Target, the 16S rRNA (guanine(966)-N(2))-methyltransferase RsmD from Buchnera aphidicola: MKKKSYKKKRIRIIGGFLKKKLLQVKETLNNRPTTNKKRETLFEWLRDSIKNSNCLDCFAGTGALGIEAISRGANKVLLLENNKMIISYIYKNIFNIPNISAIKIDALKWLKKKGIPYDIIFLDPPFKSNLLQKAISLLEKNNWIKPSSIVYIEKSKKYNLVNIPKSWILKKNTKNKNNEYFLYIKKKI

Starting binder, a 125-residue nanobody: EVQLVESGGGLVQPGGSLRLSCAASGVTSSNYKMGWFRQAPGKGREFVATHYNYDGDGRTNYADSVKGRFTISRDNAGNSVYLQMNSLRAEDTAVYYCLFEEYTPGGGRPFDQYWGQGTQVTVSS

This is the structural model for those sequences.
């Protein structure tokens, strides 16, 4: 094995009007980019819900989830990213695309504000933190979701079970060696 | 309600200059993206320039085809954005549209997007 495969791979948008777009990513970060298979599965789950939706990507990283969403017909996409270097790469990828934007901010600081509901929220936090539990609580508490809102959650198997609000109904899930993936819908009353 | 009024288009010879203005009324946020897109006959709408401002972290970006010739700017009050177009070429002929996107910190809104109605720029001998 003379080459590290993850150093050469770029993230490619899979479907929609940005299909085949290569995202510029920070190569010196030893992070695992979203795989094409994971994004393909997620957006198959969302195929009937993504068009004309307002989406929030709370832990954007490369922006791959949010950029895929806008490419597949989301109405508006907001990306949250706290790392200055990472968000500069997000800006390089989205500056010429309408209806998608990024804010340099801590996701929990943003979610503590009084919100308005989104149709779809992506929660893919870094593995090394309890950010997932806190974000879920703030989404429910601060008016970031509404009946029929969809919440995508990625969780490492290494960490304890996240306390999910009883009003969130599990619709889809899958897992691999290291991670679990969930799609919840907030119950209609 | 935000309204966008473009002005400054017209007929100009190759090598000439024009300055487009986009006046925004009803703007309430210091977090915004403003910019210019253009559409030539028979073509899709293409990116020209943007100016981001997110909590004082301002950035400008240009399409490769206009870099070094076009400059986006904003007045101090933030209610107008300008596009200075120098060294104009025939391929710059298009309807130019102003874009405004407003982000309200603490408001929890996704963001609102507004387009102007367009101003014609014609570069011809």

The site centers on the target's F95–N99 loop, between a helix carrying Y91 and a strand carrying I100 and S101. The nanobody's framework and CDR2 cover Y91 and much of the loop, while CDR3 reaches across to target N54, K76, I116 and Y118. Numbering is sequential along each chain, rather than by an antibody scheme.

All structures and effects on binding here are computed predictions, and none has been measured.

## Variant 1: F111Q

Binder F111, in CDR3, packs against target K76, N99, I100 and S101, and its backbone hydrogen-bonds to K76. Glutamine is predicted to be tolerated, with no real gain, so the starting design stays. Q111 keeps the backbone bond and trades the packing for a hydrogen bond to the target's N99 backbone, which may offset the missing ring.

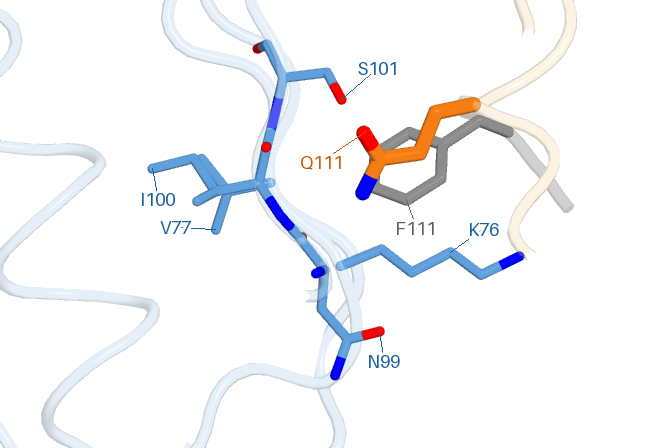
F111Q beside target K76, N99, I100 and S101, with the old side chain in gray, the new one in orange and target residues in blue. Only one of the repeated predictions is pictured each time, with dashes for its possible hydrogen bonds; only those that persist from model to model count as bonds in the text.

## Variant 2: K33Y

In CDR1, binder K33 hydrogen-bonds to the backbone of target I97 and I100. The mutation is predicted to destabilize the complex severely and is dropped. No reliable binding arrangement emerges. A flexible, positively charged side chain suits backbone carbonyls, and a rigid ring probably cannot reach them in the same way.

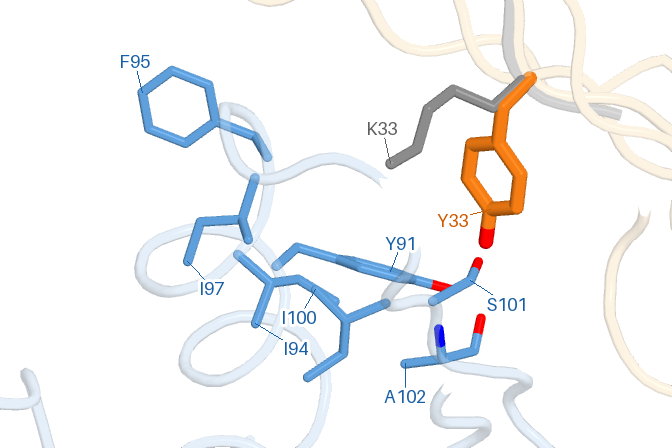
K33Y laid onto the earlier design's pose, near target I94, F95, I97 and I100.

## Variant 3: G106H+G108E+F111I

Binder G106 and G108 only graze target K114 and I116, respectively, while F111 sits against K76 and N99–S101. Together the mutations are predicted to be damaging, and none is kept. The model cannot place this variant with confidence. Losing the glycines could restrict CDR3, or isoleucine could fit poorly, but the effects cannot be separated.

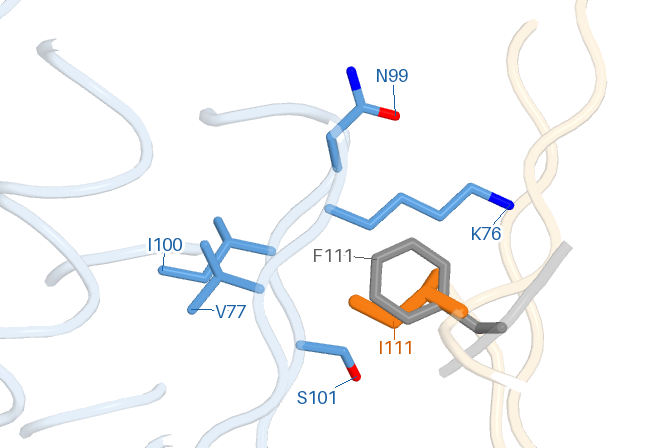
F111I with target K76, V77, N99, I100 and S101.

## Variant 4: Y103V

Binder Y103, in CDR3, has no consistent contact with the target. Valine is predicted to stabilize the complex greatly, making this the best design so far. The new side chain packs on target I103, and binder K33 and T50 gain hydrogen bonds to the backbone of target I94 and F95, respectively. Removing the bulky ring probably lets the nanobody settle closer.

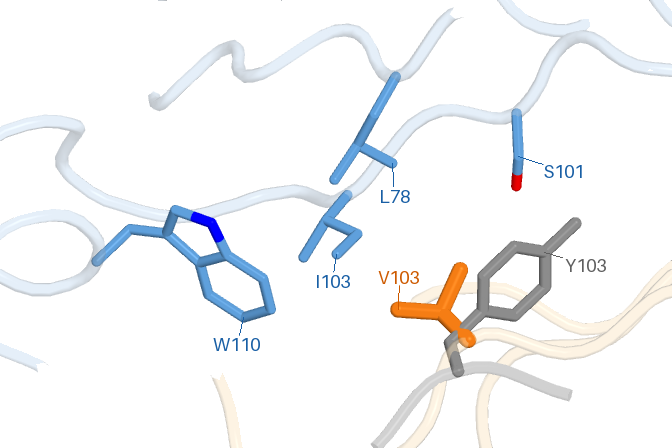
Y103V near target L78, S101, I103 and W110.

## Variant 5: K33R+E101Q+Q113L

Binder K33 now bonds to the backbone of target I94, I97 and I100 and packs on F95. In CDR3, E101 touches target P98 and bonds to the N99 backbone, while Q113 hydrogen-bonds to N99. The combination is predicted to be advantageous, and all three mutations carry forward.

R33 adds bonds to the target backbone at F95 and P98. Q101 bonds to the backbone of target P98 and I100 and also to S101, and L113 packs on P98 and N99. Arginine and glutamine both offer donors for exposed carbonyls, and leucine suits a proline surface, though no single mutation can be credited.

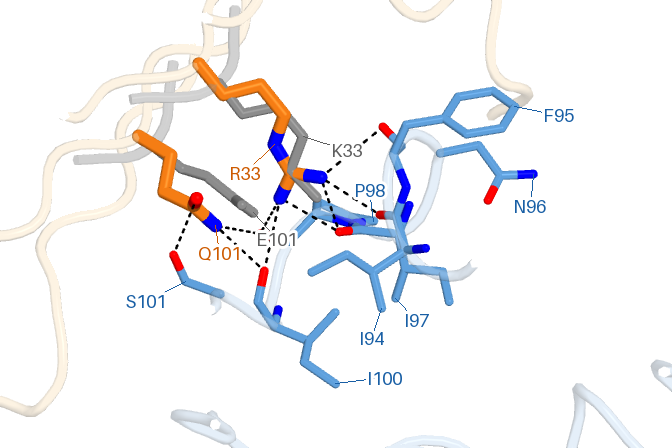
K33R and E101Q along target I94–P98, I100 and S101.

## Variant 6: F111V

Binder F111 still holds its backbone bond to target K76 and packs there and along N99–S101. The prediction is that valine destabilizes the complex, so phenylalanine stays. V111 has no lasting target contact, and neighboring P110 loses target N54 and Y118. A short, branched side chain probably cannot reach far enough to anchor this part of CDR3.

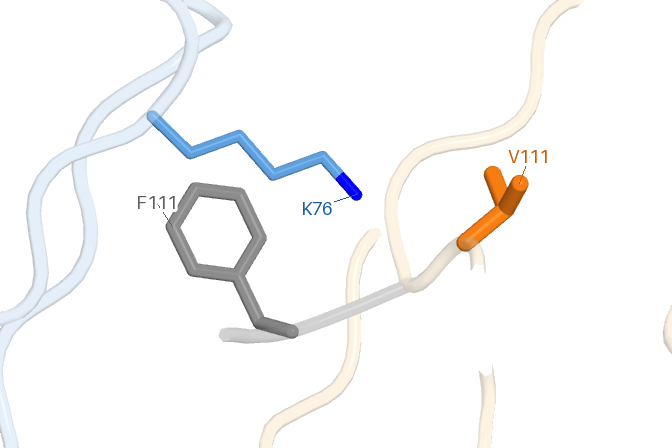
F111V near target K76, with the old binder laid onto the new pose.

## Variant 7: P110L

Binder P110 rests against target N54, K76, I116 and Y118. Leucine here is predicted to stabilize the complex and joins the best design so far. L110 keeps those partners except I116. Elsewhere, binder Q101 bonds to the target's N99 backbone, the V103 backbone bonds to target S101, and T104 meets target I103, while some contacts with target P98 disappear. Releasing proline's backbone constraint may let CDR3 lie better along the strand.

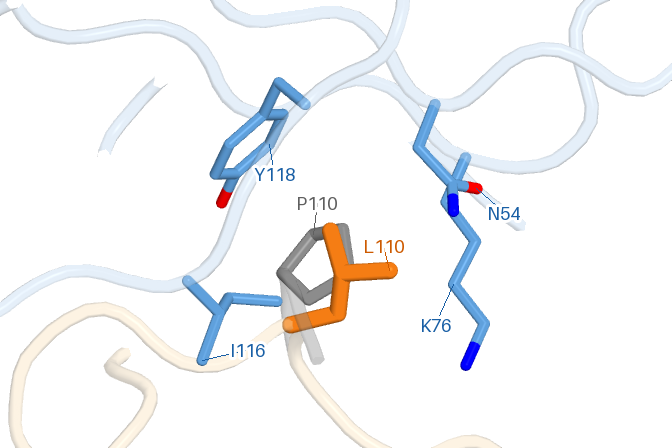
P110L with target N54, K76, I116 and Y118.

## Variant 8: R33V

At this stage binder R33 hydrogen-bonds to the backbone of target I94, I97 and I100. Valine is predicted to be highly damaging and is discarded. As with tyrosine, the model finds no dependable pose, which suggests that this position needs a long, positively charged donor.

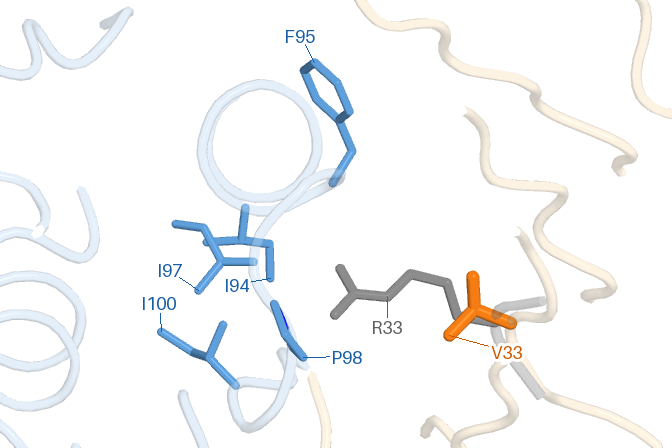
R33V laid onto the earlier design's pose, near target I94, F95, I97, P98 and I100.

## Variant 9: R109Y

Binder R109, in CDR3, only brushes target I116 and Y118. The swap is predicted to destabilize the complex, so arginine remains. Y109 touches the same residues just as lightly, but the contacts that binder Q101, V103 and T104 gained with P110L vanish, and the earlier ones to target P98 return. The effect seems to be indirect, perhaps through the shape of CDR3.

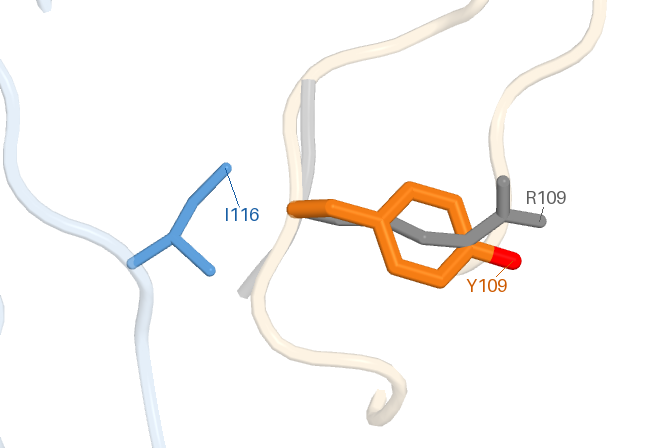
R109Y beside target I116.

## Variant 10: R109I

Isoleucine now replaces the same binder arginine at the edge of target I116 and Y118. A large destabilization is predicted, and the mutation is not kept. I109 instead grazes target A102 and I103, and the same Q101, V103 and T104 contacts are lost. Both replacements suggest that arginine helps position CDR3, although its own contacts do not show how.

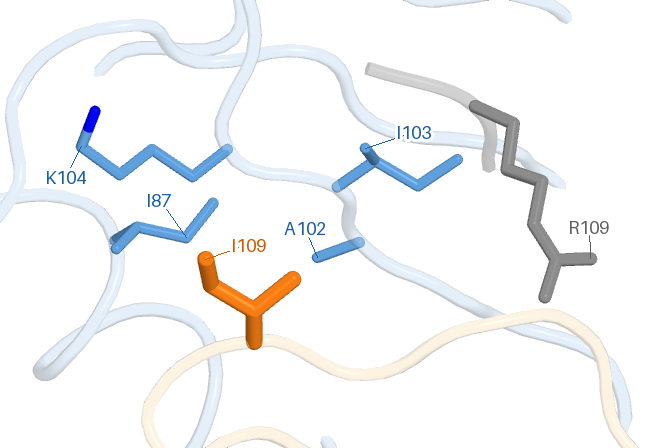
R109I near target I87, A102, I103 and K104, with the old binder laid onto the new pose.

## Variant 11: N53R

Binder N53, in CDR2, makes no regular contact with the target. Arginine is predicted to be advantageous, and this becomes the best design so far. R53 makes no regular contact either, and binder T104 loses its packing on target I103. The contacts do not explain the gain.

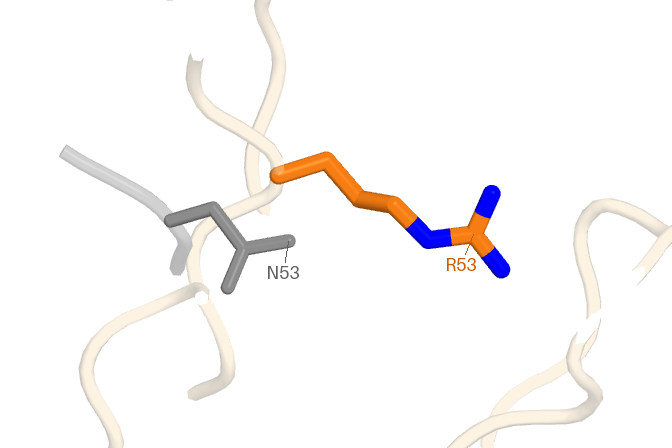
N53R, with no target residue close enough to be drawn.

## Variant 12: V103I

Binder V103 hydrogen-bonds through its backbone to target S101. Isoleucine is predicted to leave stability essentially unchanged, so valine stays. The bond persists, and the extra carbon appears to fit without finding anything useful to touch.

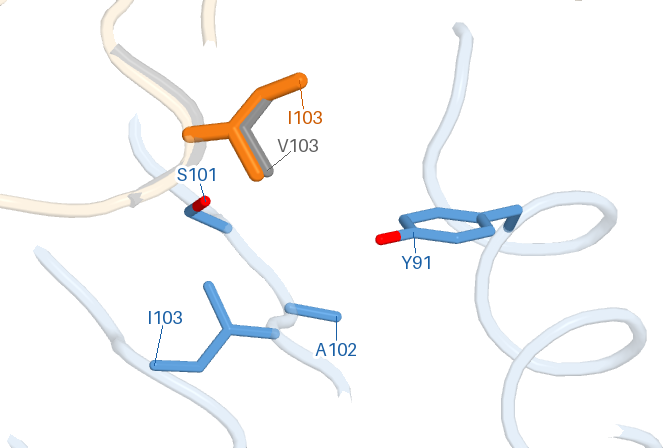
V103I near target Y91, S101, A102 and I103.

## Variant 13: F111Y

Binder F111 now packs against target V77 and L78 as well as K76 and N99–S101, with its backbone bond intact. Adding a hydroxyl is predicted to be very damaging, and the variant is set aside.

Yet Y111 keeps all of this and adds hydrogen bonds to the backbone of target V77, N99 and I100, while binder Q101 loses its bond to N99. Burying the hydroxyl may cost more than the new bonds repay, but the contacts alone do not account for so large a drop.

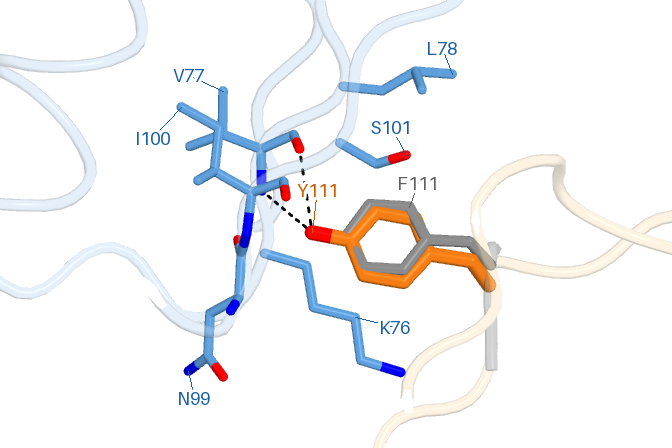
F111Y among target K76, V77, L78, N99, I100 and S101.

## Variant 14: T104N

Binder T104, in CDR3, now lies against target W110. Asparagine is predicted to be tolerated without improving the design, so threonine is retained. N104 packs on target I103 instead, and binder P105 loses target L78. These peripheral contacts seem to be exchangeable at little cost.

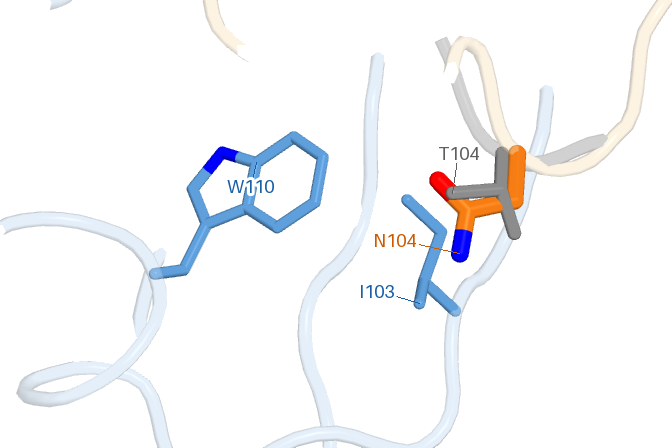
T104N with target I103 and W110.

## Variant 15: Y54L

Binder Y54, in CDR2, by now has only glancing contact with target Y91. The predicted effect of leucine is neutral, and the best design so far stands. L54 does pack on Y91, so a nonpolar side chain fits here, but the closer contact apparently adds little.

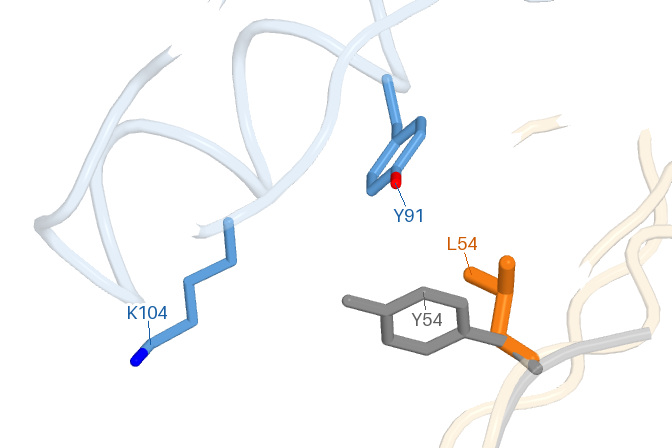
Y54L near target Y91 and K104.

## Variant 16: F111M

Binder F111 bridges the target's K76–L78 and N99–S101 segments. With methionine, the complex is predicted to be strongly destabilized, so the mutation is left out. M111 keeps the backbone bond to K76 and the packing along N99–S101, but no longer packs on K76–L78. A slender, flexible chain probably cannot fill both sides as the ring does. Glutamine was tolerated, but in the starting design, before the ring had reached V77 and L78.

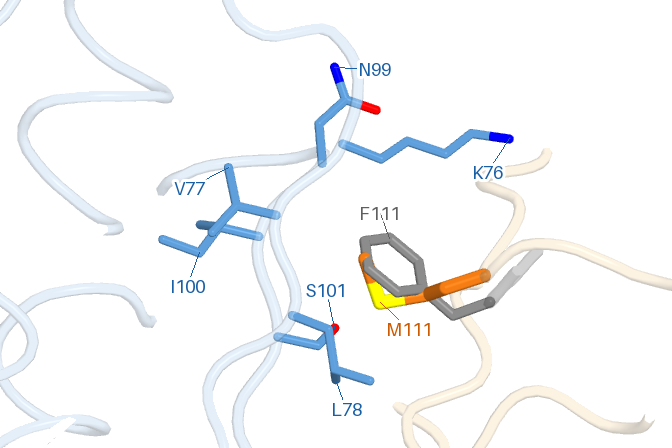
F111M among target K76, V77, L78, N99, I100 and S101.

## Variant 17: V103T

Binder V103's link to the target remains its backbone bond to S101. Threonine is predicted to be tolerated, with no advantage over valine, which stays. The bond survives again. Since valine, isoleucine and threonine fare alike and tyrosine fared much worse, a compact, branched shape probably matters more than polarity.

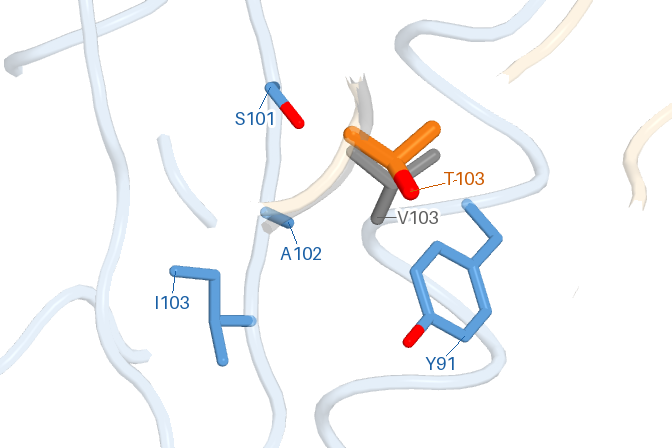
V103T near target Y91, S101, A102 and I103.

## The resulting design

The best design overall is variant 11, carrying K33R+N53R+E101Q+Y103V+P110L+Q113L. Its interface is modelled with confidence, and it is predicted to form a far more stable complex than the starting nanobody.

Final sequence: EVQLVESGGGLVQPGGSLRLSCAASGVTSSNYRMGWFRQAPGKGREFVATHYRYDGDGRTNYADSVKGRFTISRDNAGNSVYLQMNSLRAEDTAVYYCLFQEVTPGGGRLFDLYWGQGTQVTVSS

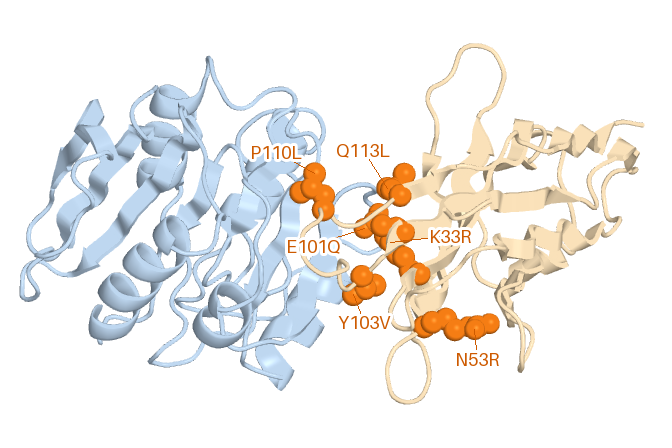
The whole final complex, with the target in pale blue, the binder in pale orange and side chains that differ from the start as orange spheres.

## What this target wants

The predictions favor hydrogen bonds to the exposed backbone of the target's F95–I100 stretch. Binder position 33 needs a long, positively charged donor, either lysine or arginine. Q101 bonds alongside it and L113 covers target P98 and N99, though these two were only tested together with R33.

Nonpolar packing surrounds those bonds. Binder F37 and W115 meet target P98, F47 meets F95 and N96, and Y52 meets Y91, all unchanged throughout. In CDR3, the predictions favor phenylalanine at 111 between the target's K76–L78 and N99–S101 segments, leucine at 110 against N54, K76 and Y118, and a compact, branched residue at 103 whose backbone can reach S101. Arginine is preferred at binder 53 and 109 despite little direct contact, while 54 and 104 each accept the alternative tried.

The choices to avoid are tyrosine or valine at binder 33, tyrosine at 103, tyrosine or isoleucine at 109, and valine, methionine or tyrosine at 111. At that last position, the predictions favor the plain ring even over one that makes more hydrogen bonds.